Shaping a nanobody against holo-[acyl-carrier-protein] synthase

The target was bacterial holo-[acyl-carrier-protein] synthase, the enzyme that attaches a phosphopantetheine arm to acyl carrier protein. The site consisted of several strands, a neighbouring helix and their connecting loops. All structures and effects on binding described here came from computational prediction, not from laboratory measurement.

Target sequence: MIIGTGIDLVDIPRFERTLERTPRLLQRLFAPSERTLRLASLAARYAAKEALIKALGGSDGVHWTEIEIASEPSGRPVFVLSGSTAAVVAERGITSLHLSMSHDAGLATAFVVAEGAPL

Starting nanobody: QVQLQESGGGLVQPGGSLRLSCAASGFTFSDYDMSWVRQAPGEGREWVSYIRSDGARTYYADSVKGRFTIARDNVKNTLYLLMDSLKSDDTAVYYCARGHSVSVIILNPLGFDVWGQGTQVTVSS

Predicted structure:
């Protein structure tokens, strides 16, 4: 059963300027393992985290650095959730999060589908 | 029937080491992500460590990073937890648990569908 969906679109040049103007924003949004990624990858992950929050219907109990993205052997992206964010997702009966990411023409986008059964 | 059976717990002094094992049967072990979870007396279950089905990715709770190592042997259908530099705060029942989430890794006890009976680890001076 689909519990929620989320989509987000990020202007990569604007995202870069925001990171440059806001001290420590990189550290607030990204786990240490993510912080050395290329700009387009950071923008795509930002879009993915926003899309996840939209699929959840809100950010209560959600912390951005607890949302990591890993690659399956196929190369497909998968969320890795820890801390209170993992608890929030699990408590809602979510057993699957499907993530797709892309970037082109100076934009990054992500789409999330949350599946499970409400507890 | 799906089973997980932990062993290797015991009494150890602070600074000591233990190796926990978890024997899996009744399912294709190499298809599943696995975790260790612990429960101290009077407390809820706390996720400790996670390993992907192929063994190529591992995750640790902050409280155990650098001290604990998770490993798996997909030929012997066995999960391991190597615990070094043990502290009194590590005293708990340790459970082996099987992941059931699809297309997401949820580092929380509610993300696991099969549990062993647990093995007691006691760290005291």

Residues were numbered sequentially along each chain, without an antibody numbering scheme. In the starting model, the binder's CDR3 loop made backbone hydrogen bonds with target F79, L81, T95 and S96, and also lay against the helix carrying A86, A87, A90 and E91. CDR2 met target S71, P73 and V80. Each round mutated the best design so far and was compared with it.

Round 1 made S101D in CDR3, where the serine only grazed target T95. The variant was expected to be a much weaker binder, and it had no reliable bound pose. The serine's slight contact did not explain so large a loss, although a charge may have been costly in a partly covered position.

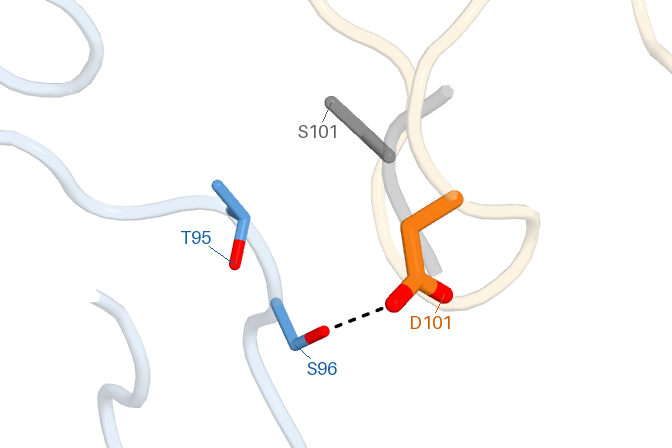
Binder mutation S101D, with the old side chain in gray, the new one in orange and target T95 and S96 in blue. Each close-up shows one of several predicted models, with close polar atoms joined by dashes; the description keeps to bonds found in a majority of the models.

Round 2 tried N108V, replacing a CDR3 asparagine that rested against A86 and A87 of the target helix. The modelled interface deteriorated sharply, and the binder could not be placed with confidence. Valine might seem a natural partner for alanines, but it branches at the beta carbon, right beside the backbone, which may have restricted the shape of the loop.

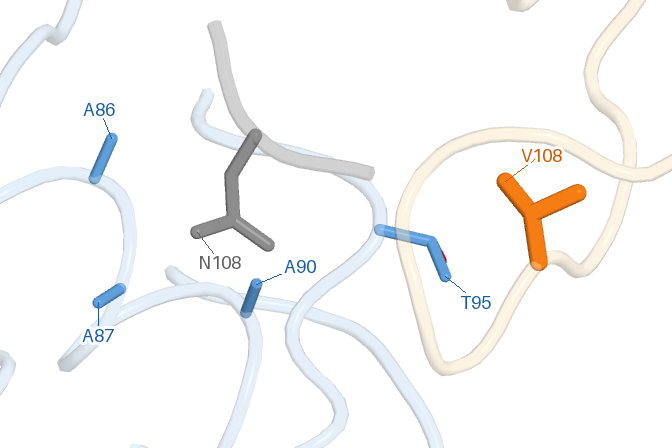
N108V laid onto the earlier design's pose, beside target A86, A87, A90 and T95.

Round 3 combined S103A/V104Q. Binder S103 lightly brushed target E72, V78, F79, L97 and H98, while V104 nestled among target F79, L81, S96 and L97. A far weaker binder was predicted, with no dependable pose. Putting a polar amide into a largely hydrophobic patch was a plausible cause, but the effects of the two mutations could not be separated.

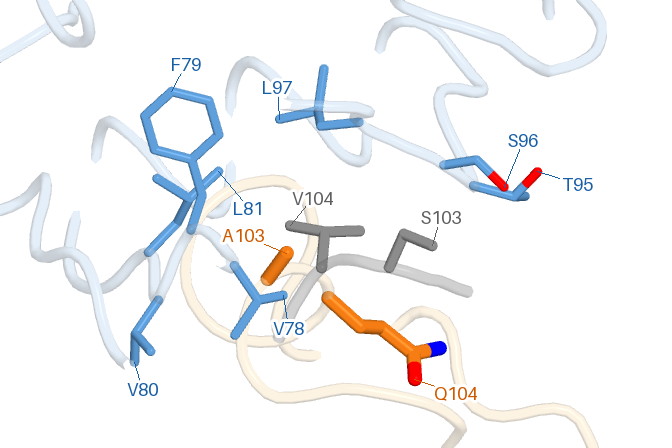
S103A/V104Q laid onto the earlier design's pose, with target residues including F79, L81, S96 and L97.

In round 4, N108T replaced the asparagine that lay against target A86 and A87. This design was expected to be a weaker binder. Threonine kept the contact with A86 but lost A87. It shares valine's beta branch, so the two results suggested that this shape fitted poorly, with threonine's polar hydroxyl perhaps softening the penalty.

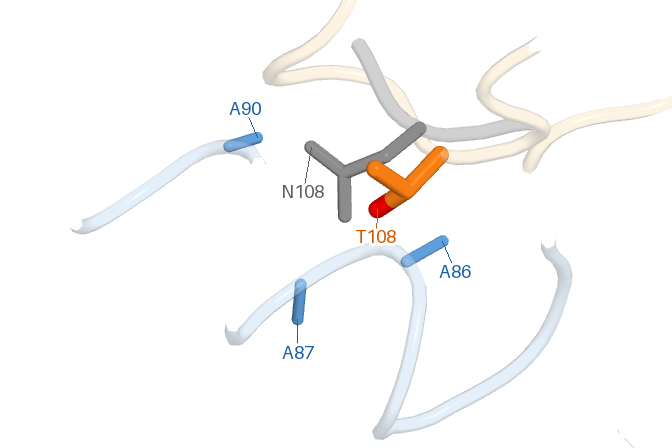
N108T beside target A86, A87 and A90.

Round 5 made Y59V in CDR2, where the tyrosine leaned on target V80. The modelled interface deteriorated greatly, leaving no trustworthy pose. Valine is hydrophobic but much shorter than tyrosine, and it probably could not span the distance to V80.

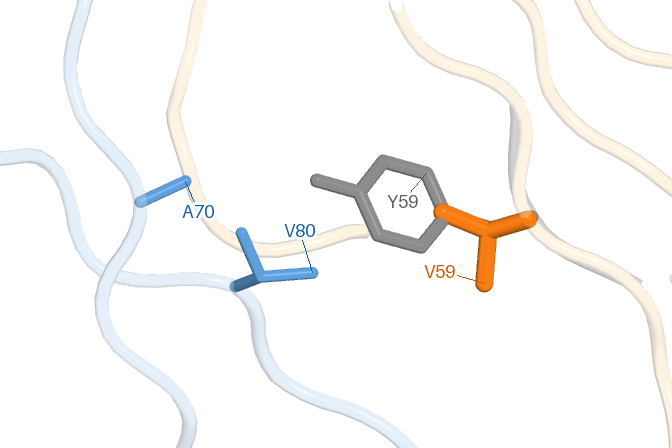
Y59V laid onto the earlier design's pose, near target A70 and V80.

Round 6 introduced L110I at a CDR3 leucine that touched target A90 and E91. Predicted binding was essentially unchanged, and the leucine was kept. Isoleucine touched A87 and A90, while binder I106 shifted from target A86 to L81. The helix surface apparently accepted either isomer, with contacts exchanged for others of similar worth.

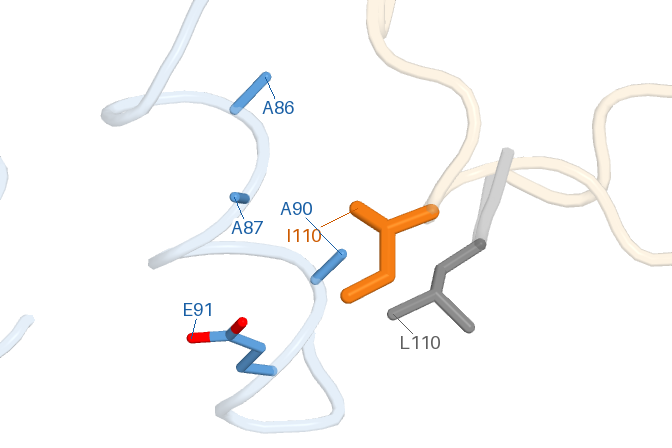
L110I beside target A86, A87, A90 and E91.

Round 7 tried S103L, enlarging the serine that sat loosely by target E72, V78, F79, L97 and H98. The result was expected to be a much weaker binder, and its placement was uncertain. A bulky, forked hydrocarbon may have crowded this partly polar spot while offering no hydrogen bonds in return.

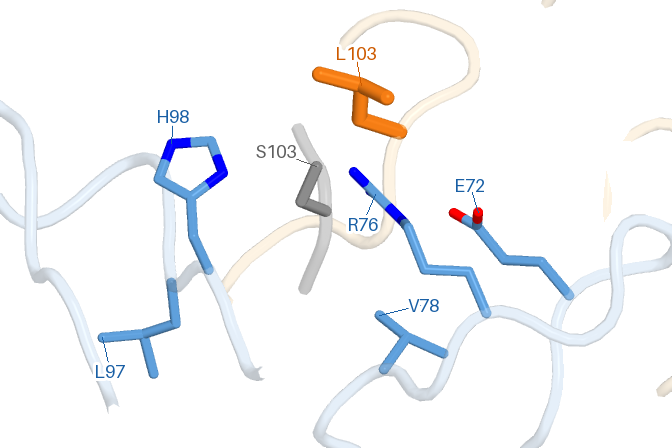
S103L laid onto the earlier design's pose, among target E72, R76, V78, L97 and H98.

Round 8 paired Y59M/S103M, changing both the tyrosine on target V80 and the serine near target E72 and H98. The modelled interface deteriorated. Binder M59 still reached V80, and M103 lay against target R76 and H98. Methionine's length and flexibility may explain why the pair did less harm than either Y59V or S103L, but the loss could not be assigned to one position.

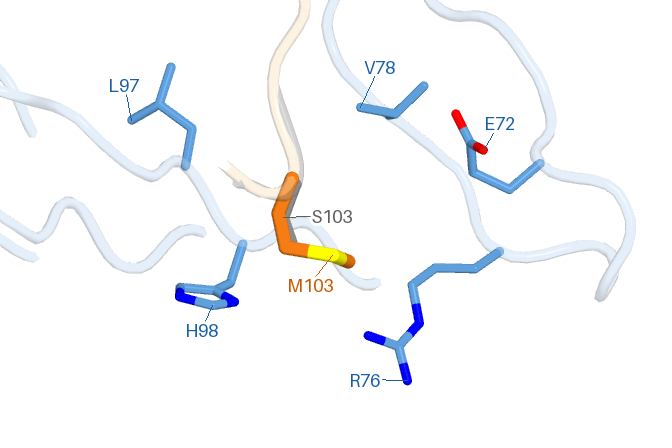
S103M among target E72, R76, V78, L97 and H98.

Round 9 made I105K. This CDR3 isoleucine covered target V80, and its backbone formed hydrogen bonds with the backbone of target F79 and L81. The lysine variant was expected to be a far weaker binder, and no convincing pose emerged. A flexible, charged side chain was probably a poor cover for V80 and may have unsettled the backbone pairing too.

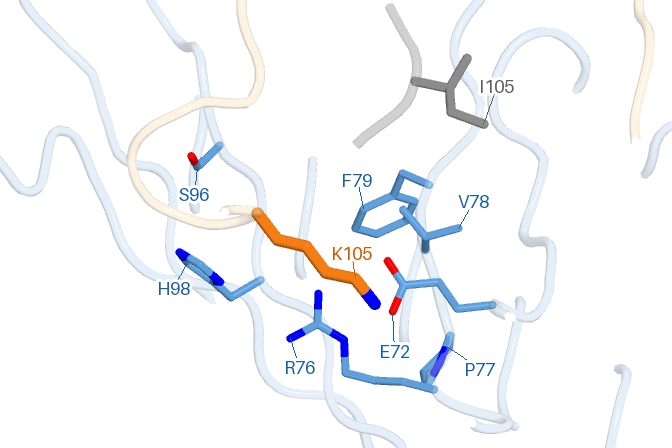
I105K laid onto the earlier design's pose, with target residues including E72, R76, V78 and F79.

In round 10, L107M altered a CDR3 leucine that touched target L81 and S82 and shared a backbone hydrogen bond with L81. The modelled interface deteriorated severely. Yet methionine retained all of these interactions and also reached target V80, so the contacts did not explain the result. The starting nanobody remained the best design so far.

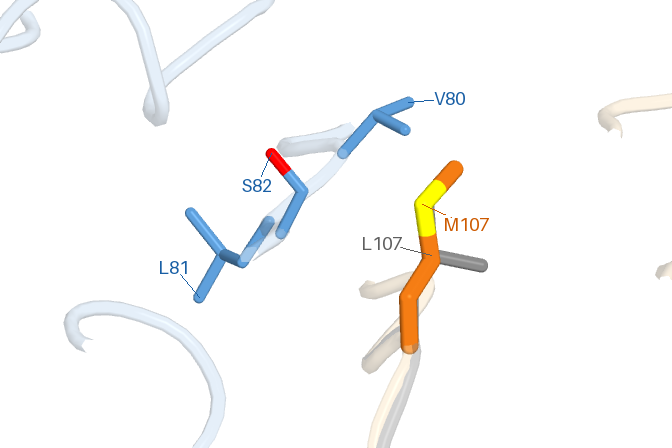
L107M beside target V80, L81 and S82.

Round 11 introduced S103N at the serine that skimmed target E72, V78, F79, L97 and H98. This variant was expected to be a stronger binder and became the best design so far. Asparagine formed hydrogen bonds with target R76 and H98. Its compact amide probably reached polar partners that serine was too short to engage, with a chemistry that leucine and methionine lacked.

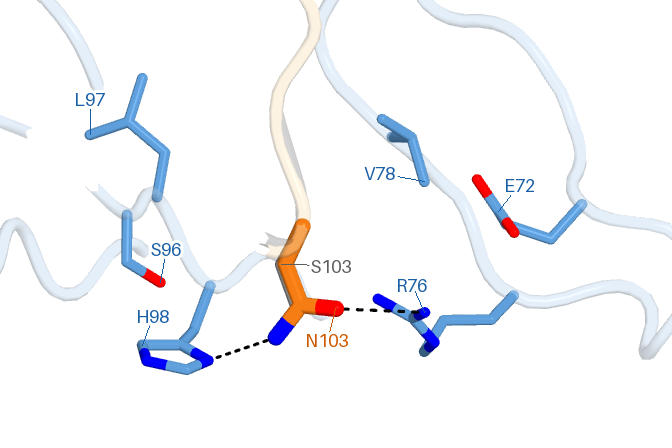
S103N among target residues including E72, R76 and H98.

Round 12 added Y59F/L107I to the design carrying N103. The tyrosine had rested on target V80, and the leucine on target L81 and S82. The modelled interface deteriorated drastically, and the pose became unreliable. Both mutations looked conservative, but one removed a hydroxyl and the other moved a branch next to a hydrogen-bonded backbone. Either or both could have been responsible.

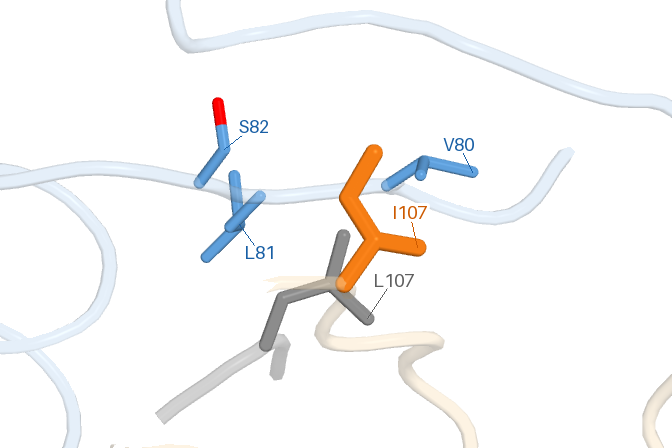
L107I beside target V80, L81 and S82.

Round 13 tried N108H at the asparagine facing target A86 and A87. The modelled interface improved, and H108 was carried forward with N103. Histidine touched the same alanines, so no new partner accounted for the gain. Like asparagine, and unlike valine or threonine, it has no beta branch, and its flat ring may have covered the helix more fully.

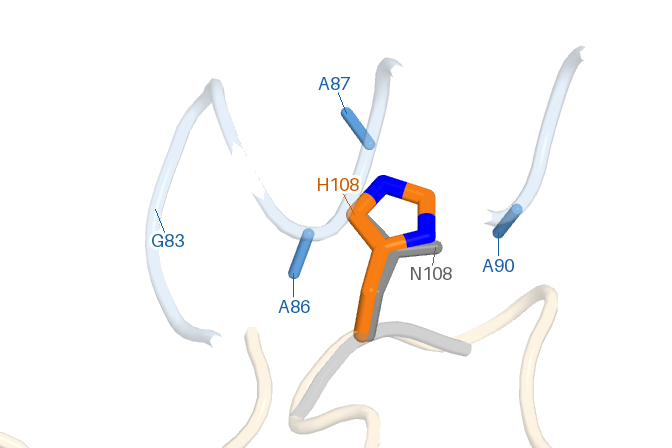
N108H beside target G83, A86, A87 and A90.

Round 14 made I105S, shrinking the residue that lay over target V80 and paired with the backbone of F79 and L81. A much weaker binder was expected, and the model gave no secure placement. Serine probably left V80 uncovered and gave less support to an extended backbone.

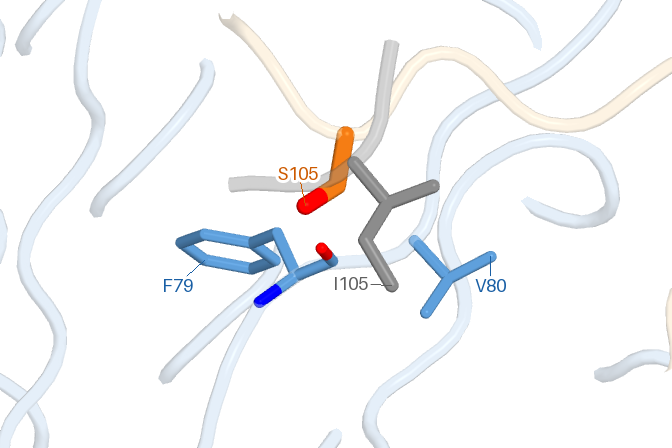
I105S near target F79 and V80.

In round 15, I105L exchanged the same isoleucine over target V80 for its isomer. The modelled interface deteriorated, though less than with lysine or serine, and I105 stayed. Leucine preserved the V80 contact and the backbone pairing, but binder N103 lost its hydrogen bond to target H98. Hydrophobicity thus seemed to be only part of the requirement, and isoleucine's beta branch, which favors strand geometry, may have supplied the rest.

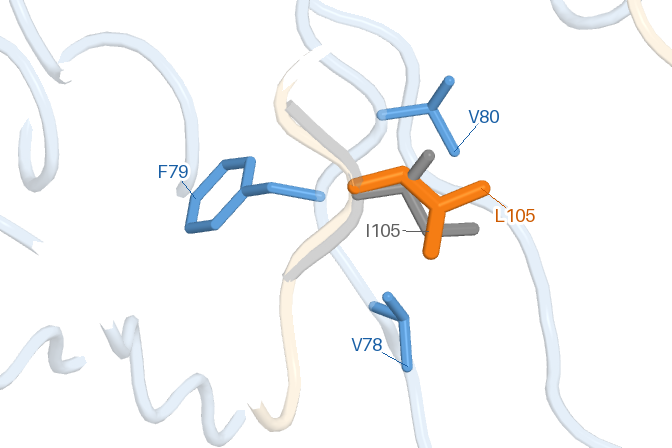
I105L beside target V78, F79 and V80.

Round 16 combined R57M/H100G. In CDR2, R57 formed a hydrogen bond to the backbone of target S71, while H100 in CDR3 made only glancing contact with target T95. The variant was expected to be a stronger binder, and both mutations were kept. M57 settled against target E72, G100 remained marginal at T95, and binder S101 now pressed on T95. Binder N103 lost its bond to target H98, and L110 its contact with target A90. Methionine may have fitted better, or glycine may have let the loop relax, but neither was tested alone.

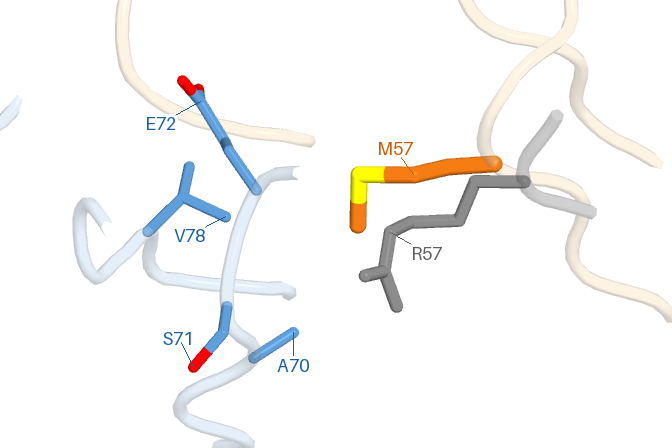
R57M near target A70, S71, E72 and V78.

The best design overall carried R57M/H100G/S103N/N108H. It was expected to be a much stronger binder than the start, and its interface was modelled with confidence.

Final nanobody: QVQLQESGGGLVQPGGSLRLSCAASGFTFSDYDMSWVRQAPGEGREWVSYIRSDGAMTYYADSVKGRFTIARDNVKNTLYLLMDSLKSDDTAVYYCARGGSVNVIILHPLGFDVWGQGTQVTVSS

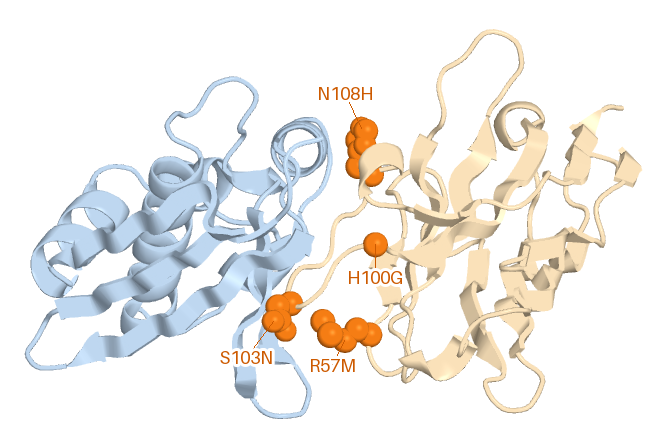
The whole final complex, with the target in pale blue, the binder in pale orange and the side chains that differ from the start as orange spheres.

Against this target, the predictions favored a CDR3 that paired backbone to backbone, through binder V102 with target T95 and through I105 and L107 with the target's F79 to L81 strand. Hydrophobic side chains accompanied that pairing: valine at binder position 104 among target F79, L81 and L97, isoleucine at 105 over target V80, and leucine at 107. Binder position 103 did best with a small amide directed at target R76, position 108 with histidine against the helix, and position 110 with either leucine or isoleucine. In CDR2, the favored design had Y59 on target V80, M57 against target E72, and R52 in a salt bridge with E72, although M57 was supported only together with G100.

The predictions disfavored aspartate at binder position 101, leucine at 103, lysine or serine at 105, methionine at 107, beta branching at 108 and a short side chain at 59. Glutamine at 104 was also suspect, on the evidence of a paired mutation. Even swaps between similar hydrophobic residues were costly at 105 and 107, so along the paired strand the models favored matching shape as well as chemistry.